The target is the NADP-dependent oxidoreductase domain-containing protein from Ogataea haglerorum.

Target sequence: MAPAQSLLLNTGRKIPTVGLGVYKTPAEQCTSLIYEALNVGYRHIDSAALYDNEEEVCEGIAQWLAEDPSRKREDIFYTTKIGDGSHGYEKAKNAIKVSLEKAKKIQYIDLILIHSPQSDGERRHGTWKALEEAYEAGTVKNIGVSNYGVKHLKELLAYPDLKRPESCRPRGRENGREVQQNRRSDPHKVVSRTRFHHPAEDRHQGPTGPEPRRVQL

Starting minibinder: GLKVKHSFVIDFGKISVVVNIQEGDEQKPHVVNMDPDDLDDGTVVVDHVDEDGNVIKVPVDLNADDDDDD

Here is the predicted structure of the unmutated complex.
Amino acid sequence: MAPAQSLLLNTGRKIPTVGLGVYKTPAEQCTSLIYEALNVGYRHIDSAALYDNEEEVCEGIAQWLAEDPSRKREDIFYTTKIGDGSHGYEKAKNAIKVSLEKAKKIQYIDLILIHSPQSDGERRHGTWKALEEAYEAGTVKNIGVSNYGVKHLKELLAYPDLKRPESCRPRGRENGREVQQNRRSDPHKVVSRTRFHHPAEDRHQGPTGPEPRRVQL
Amino acid sequence: GLKVKHSFVIDFGKISVVVNIQEGDEQKPHVVNMDPDDLDDGTVVVDHVDEDGNVIKVPVDLNADDDDDD
């Protein structure tokens, strides 16, 4: 059986080319479903906080990994999403914490997406800030957004406090090496991120309030 | 049918457009790595292999609102 193929993300990490979405999958069926999906070759599992099955999905991944020590966590790509009701810095920070607790047996989450832009500019900004902190901590390996158009994406890219992965990766900034003496280089990298300028818009693009039956990615 | 959705993975202002072509519960992602300056085109095209092994070109409108579908 050929190994699963993967595509390279801009973070240097890979996403497998065949994934399984678990929208509308009842939680009590998820653990066995995920275990069997991994047996037949799926390596990308796509969930969301809204689907109400994250813990059961992660349990299935954990059981599959534990069964055979040759199975590697880094071969599995687990995605989840922050729902609209959790937008804003403090709410998003809590939602990420909850998703990480549900994923504790698999150590980290490969990707967290903002599920949709349906809140407001201040809450979208706070949500992204919370995601950047988790990315910096290394508990979430990739961060992104779903159901954004170019307008909302340009709003995000224009955040004046937008962080770089190098400043979000403590390992690349270890103080015990010559790196802590690189007093001049890291501030310049932060400035270069602000060169992408676009006036922010505070308006929501679409209807208010998410539908309970959201489209998966 | 064929359902096409996209998301953006963002790192240092670098963008990966992840295009998910969904058939039932199965997702077949495609990745377009792009520069933020190229966003104004508003469209990317991915090569998708259908069930019969044929390569088809799937255009993706980056400005399309998501259609909440249960």

All structures and binding outcomes here are computed predictions, and none is measured in an assay.

## Trial 1: position 31

The calculation is indifferent to p.Val31Ile, so the starting design remains the running best. Val31, in the binder's third strand, rests on target Leu7 and Leu9. Isoleucine keeps both and also reaches Ile15, so this hydrophobic patch seems to accommodate an extra carbon without rewarding it.

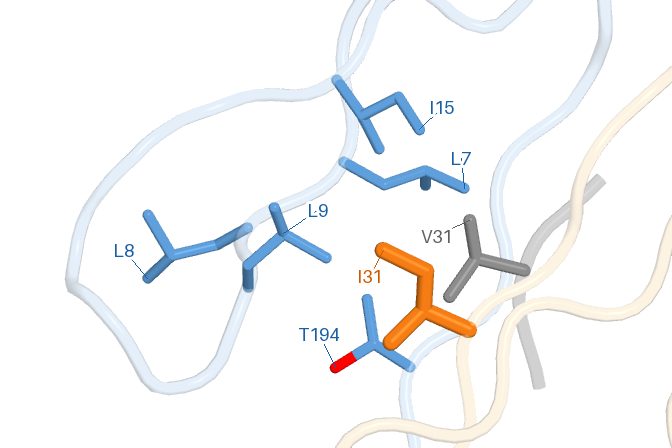
p.Val31Ile near target Leu7, Leu9 and Ile15, with the old side chain gray, the new one orange and target residues blue. Each close-up shows one of several predicted models, with close polar atoms joined by dashes; the description keeps to bonds found in a majority of the models.

## Trial 2: position 69

The swap p.Asp69Glu makes no appreciable difference and is not kept. Asp69, in the binder's tail, has no stable partner. The longer glutamate hydrogen-bonds to target Tyr23 and touches Leu50, while its backbone bonds to Tyr51 and His115. These added contacts do not explain the unchanged outcome.

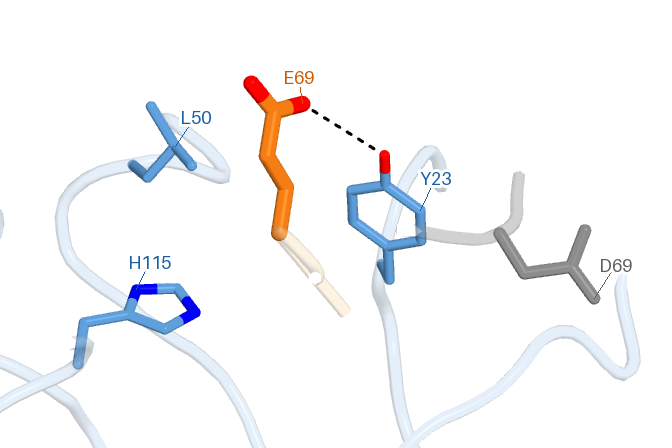
p.Asp69Glu near target Tyr23, Leu50 and His115, with the old binder laid onto the new pose.

## Trial 3: positions 11 and 16

The pair p.Asp11Ile/p.Ser16Val is strongly disfavored by the calculation. In the binder's first two strands, Asp11 hydrogen-bonds to target Tyr135 and Ser16 to target Asn10. Neither hydrophobic replacement can form such side-chain bonds, and the variant cannot be placed reliably. This trial alone cannot say which loss matters.

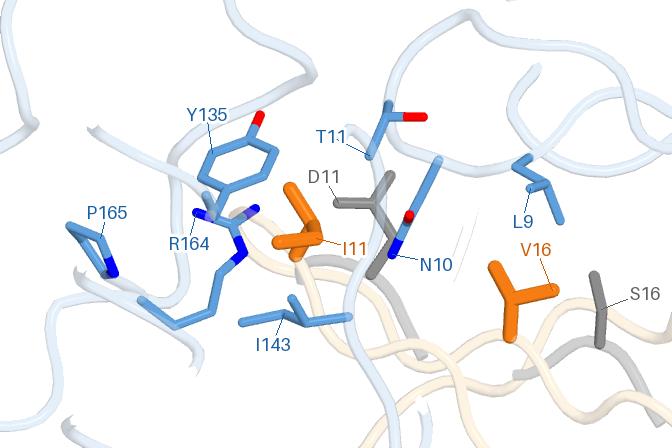
p.Asp11Ile/p.Ser16Val near target Asn10, Thr11 and Tyr135.

## Trial 4: positions 36 and 39

The calculation strongly disfavors p.Pro36Ser/p.Leu39Asn. In the binder's helix, Pro36 grazes target Leu157, and Leu39 lies against target Leu153 and Lys154. No dependable complex emerges with the polar replacements. Lost hydrophobic contact is a plausible cause, though either swap could be responsible.

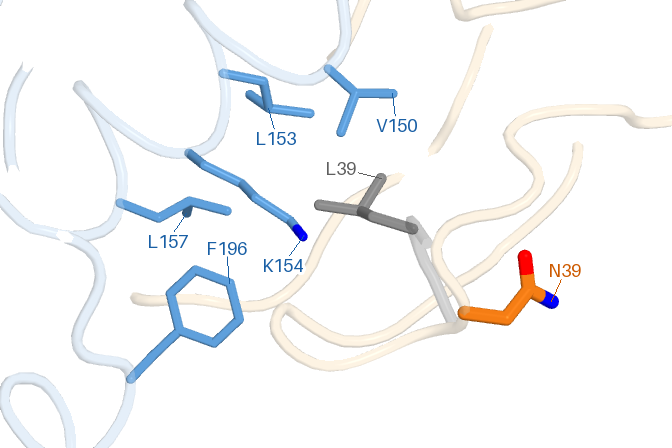
p.Leu39Asn near target Leu153 and Lys154, with the variant laid onto the earlier pose.

## Trial 5: positions 31 and 37

With p.Val31Trp/p.Asp37Trp, the design is heavily disfavored. Val31 sits on target Leu7 and Leu9, while the helix residue Asp37 has no consistent contact. The variant's position on the target is uncertain. Tryptophan may be too bulky where isoleucine fits, but the swap at 37 could also contribute.

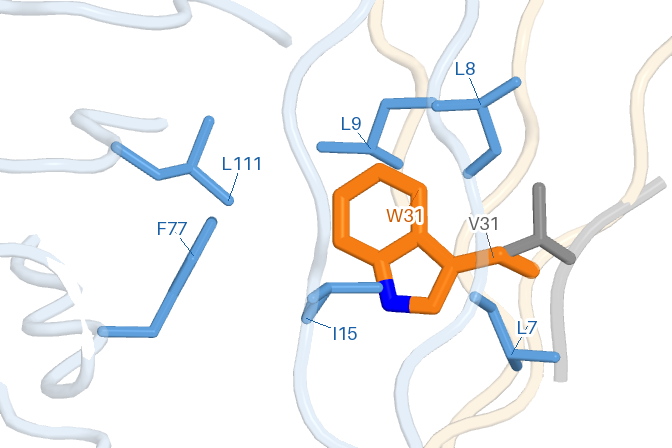
p.Val31Trp near target Leu7, Leu9 and Ile15, with the variant laid onto the earlier pose.

## Trial 6: position 9

The swap p.Val9Pro is strongly disfavored. Val9, in the binder's first strand, touches target Leu111 and makes a backbone hydrogen bond to Asn10. Proline lacks an amide hydrogen and fits strands poorly, which may explain why no trustworthy complex is predicted.

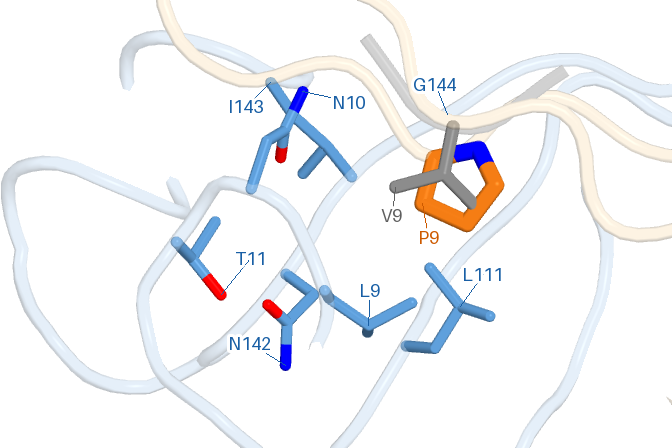
p.Val9Pro near target Asn10 and Leu111.

## Trial 7: position 8

The calculation has no preference about p.Phe8Thr, and Phe8 stays. Its ring, on the binder's first strand, lies against target Val145, Tyr148 and Leu153. Threonine packs only against Leu153 but retains the backbone pairing with Val145, suggesting that the pairing matters more than the ring.

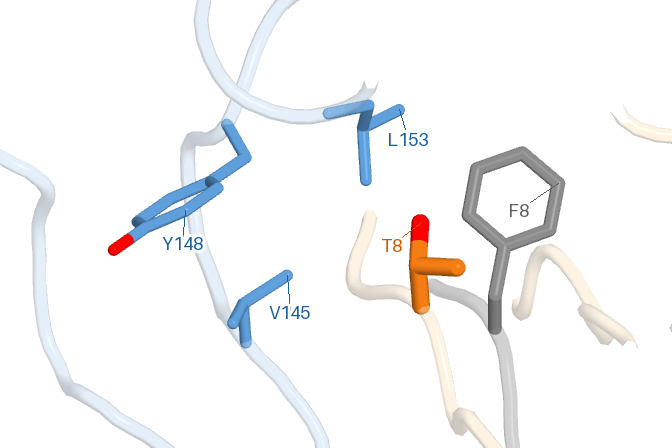
p.Phe8Thr near target Val145, Tyr148 and Leu153.

## Trial 8: position 9

Introducing p.Val9Phe is sharply disfavored by the calculation. Unlike proline, phenylalanine could preserve the backbone bond to target Asn10, yet its placement is also unreliable. The ring probably overfills the space beside target Leu111. Together, the two swaps suggest a need for a compact, strand-friendly residue.

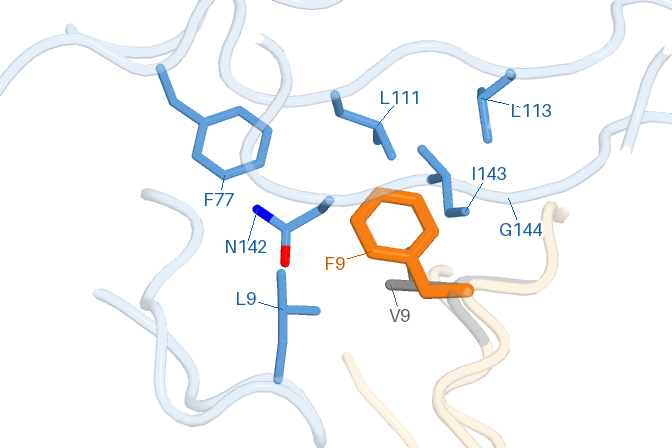
p.Val9Phe near target Leu9, Leu111 and Leu113, with the variant laid onto the earlier pose.

## Trial 9: position 66

The swap p.Asp66Phe comes out about even and is dropped. Asp66, in the binder's tail, only brushes target Asn147, whereas phenylalanine spreads over Ser116, Pro117, Gln118 and Asn147. This largely polar loop surface may offer a ring little reward, and binder Leu39 also loses target Lys154.

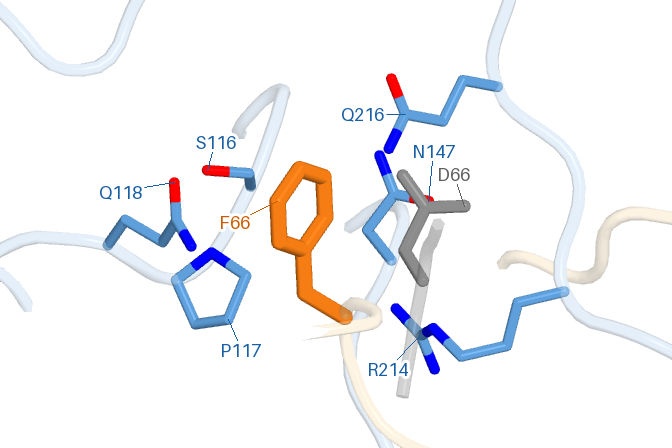
p.Asp66Phe near target Ser116, Pro117, Gln118 and Asn147, with the old binder laid onto the new pose.

## Trial 10: positions 15 and 39

The calculation disfavors p.Ile15Met/p.Leu39Met. On the binder's second strand, Met15 turns glancing contacts into packing against target Leu153 and a backbone bond to Asn10. Met39 keeps Leu153 but trades Lys154 for Val150, and binder Asn33 loses its bond to target Leu8. Flexible methionines may hold the interface less firmly than branched residues, though their effects cannot be separated.

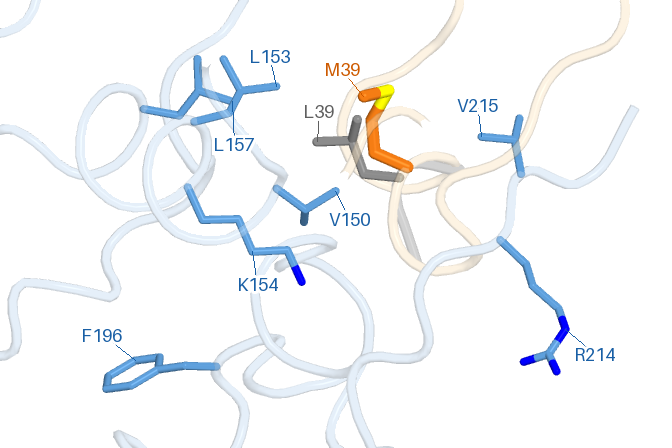
p.Leu39Met near target Val150, Leu153 and Lys154.

## Trial 11: positions 8 and 9

The combination p.Phe8Asp/p.Val9Ser is strongly disfavored. It replaces binder side chains that meet target Val145, Tyr148, Leu153 and Leu111, and no credible arrangement results. A charge among hydrophobic residues could be costly, as could serine's weaker packing and strand preference. Neither swap is tested alone.

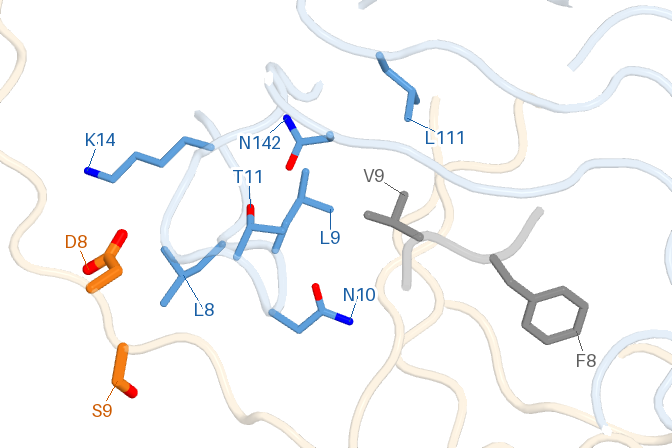
p.Phe8Asp/p.Val9Ser near target Leu9, Asn10 and Leu111, with the variant laid onto the earlier pose.

## Trial 12: position 27

The swap p.Gln27Glu is favored by the calculation and enters the running best. Gln27, in the binder's third strand, pairs its backbone with target Gly19 and hydrogen-bonds to Asp46. Glutamate keeps the pairing but loses the bond to Asp46, placing like charges close together. That would normally be a penalty, so the contacts do not explain the gain.

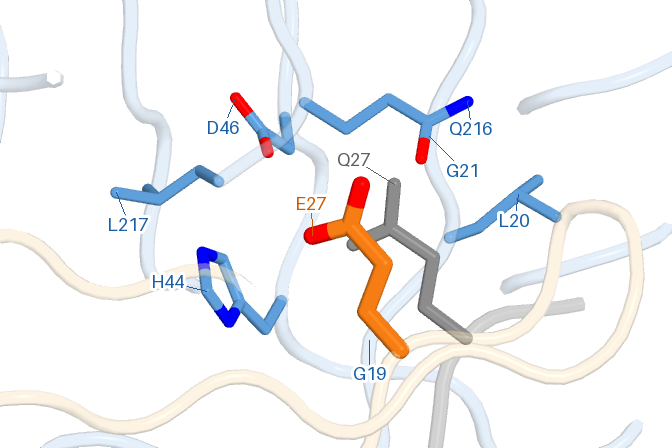
p.Gln27Glu near target Gly19 and Asp46.

## Trial 13: position 11

On its own, p.Asp11Ile is strongly disfavored. Isoleucine still touches target Thr11 and Tyr135 and adds Ile143, but the hydrogen bond to Tyr135 disappears. That bond appears to be worth more than the added packing, and this swap may suffice to explain trial 3.

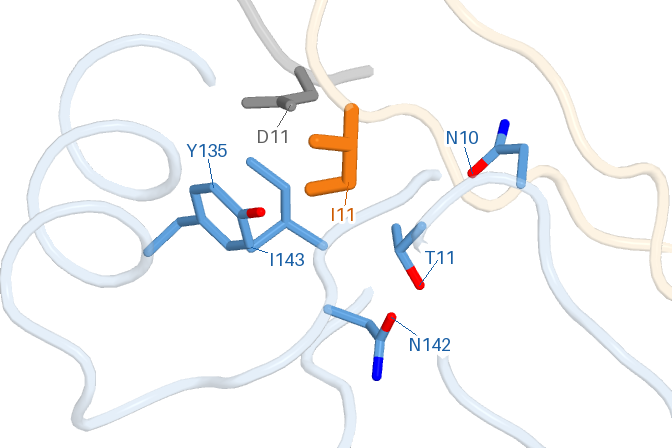
p.Asp11Ile near target Thr11, Tyr135 and Ile143.

## Trial 14: position 28

The calculation disfavors p.Lys28Leu. Lys28, in the binder's third strand, lies against target Arg195, while leucine meets Val18, Asn182 and Arg184. Neighboring binder residues gain contacts with target Gln180 and Asn182, but binder Asn63 loses its bond to target Val150. The rearrangement may cost more than it provides.

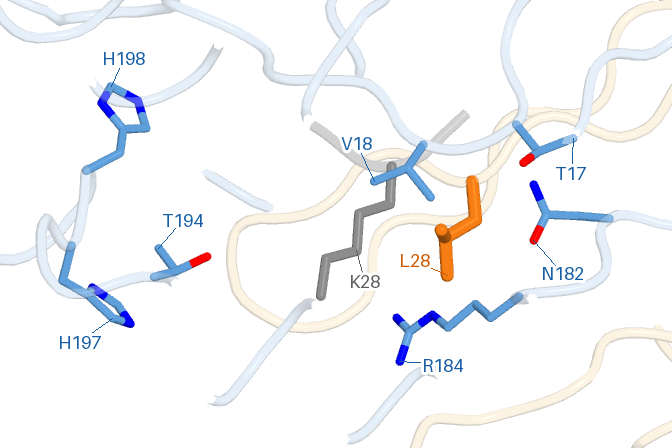
p.Lys28Leu near target Val18, Asn182 and Arg184.

## Trial 15: position 14

The charge reversal p.Lys14Glu is heavily disfavored. On the binder's second strand, glutamate gains a salt bridge with target Arg169 but loses lysine's backbone bond to Asn10. Binder Asp25 also releases target Gly21, and binder Glu26 releases Val18 and Tyr42. One new ion pair apparently cannot offset these losses.

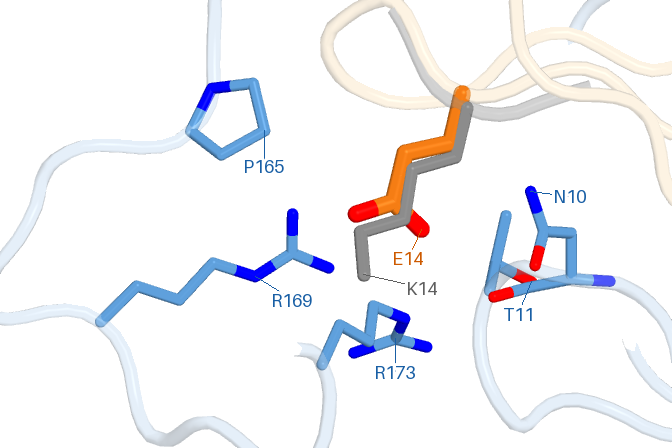
p.Lys14Glu near target Asn10 and Arg169.

## Trial 16: positions 12 and 29

The calculation favors p.Phe12Gln/p.Pro29Val, and both swaps join Glu27 in the running best. In a binder loop, Gln12 keeps phenylalanine's contacts with target Lys163, Arg164 and Pro165 but loses Tyr135. In the third strand, Pro29 simply rests on target Thr17, whereas Val29 pairs with its backbone and also reaches Ile15. Valine's amide hydrogen plausibly extends the strand pairing, but neither swap can take sole credit.

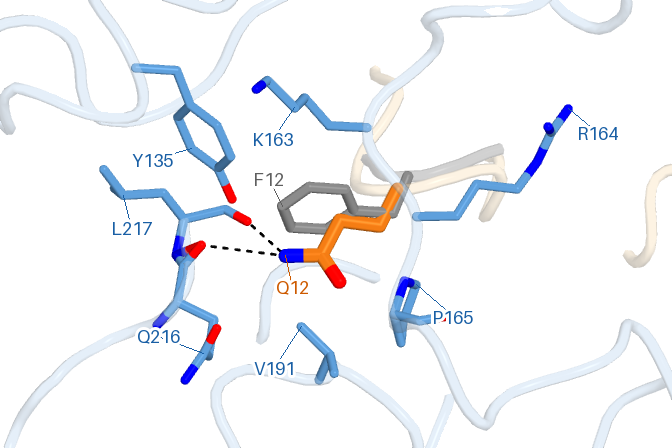
p.Phe12Gln near target Tyr135, Lys163, Arg164 and Pro165.

## Trial 17: position 12

The calculation is neutral on p.Gln12Glu, so Gln12 stays. Glutamate touches the same target Lys163, Arg164 and Pro165, plus Asn182. No salt bridge appears despite the basic neighbors, which may be why the charge brings no benefit.

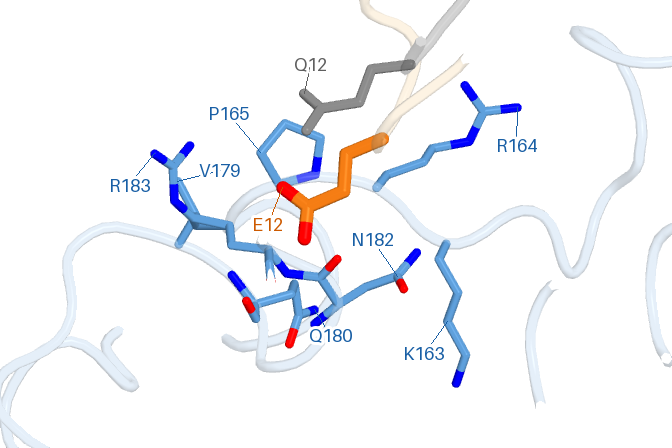
p.Gln12Glu near target Lys163, Arg164, Pro165 and Asn182.

## Trial 18: position 70

The swap p.Asp70Gln is favored and is carried forward. The binder's terminal aspartate has no lasting contact, whereas glutamine lies against target Tyr23 and bonds through its backbone to His115. Binder Asp66 and Asp68 gain backbone bonds to target Asn147. One less charge may help this acidic tail settle, although trial 2 shows that tail contacts alone do not ensure a gain.

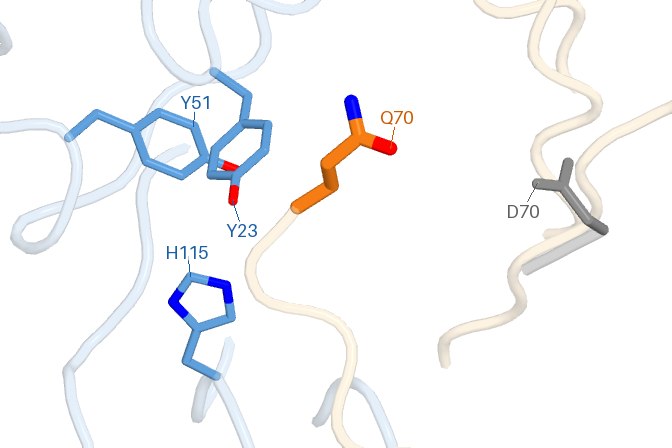
p.Asp70Gln near target Tyr23, Tyr51 and His115, with the old binder laid onto the new pose.

## Final design

The overall best carries p.Phe12Gln/p.Gln27Glu/p.Pro29Val/p.Asp70Gln. The calculation strongly favors it over the start and models its interface with confidence.

Final sequence: GLKVKHSFVIDQGKISVVVNIQEGDEEKVHVVNMDPDDLDDGTVVVDHVDEDGNVIKVPVDLNADDDDDQ

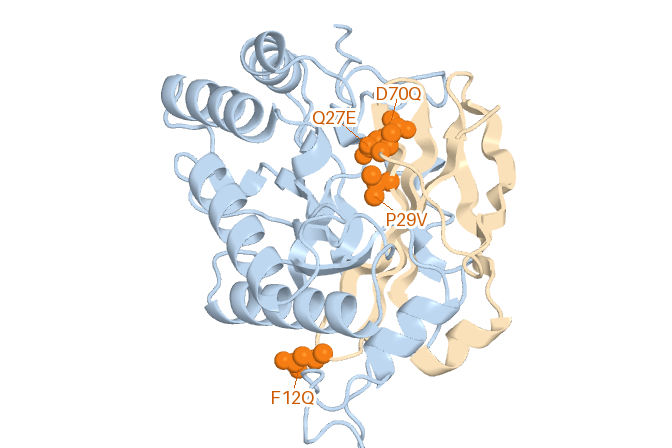
The final complex, with the target pale blue, the binder pale orange and the changed side chains as orange spheres.

## What the target wants

The predictions favor a binder that pairs backbones with the target's strands: binder positions 8 and 10 with target Val145 and Ile143, and positions 27 and 29 with Gly19 and Thr17. Binder Ile10 and Leu39 supply hydrophobic contact around target Leu153. The calculation prefers compact valine at 9 and accepts valine or isoleucine at 31, and phenylalanine or threonine at 8.

Among polar positions, it favors Asp11 bonded to target Tyr135, lysines at 14 and 28, glutamine at 70 and, for unclear reasons, glutamate at 27. Gln12 and Val29 are favored together.

The predictions argue against proline or phenylalanine at 9, isoleucine at 11, glutamate at 14 and leucine at 28. Paired swaps suggest caution with polar residues at 8, 9 and 39, tryptophans at 31 and 37, and methionines at 15 and 39. Extra contacts do not reliably improve predicted binding, especially when existing hydrogen bonds are lost.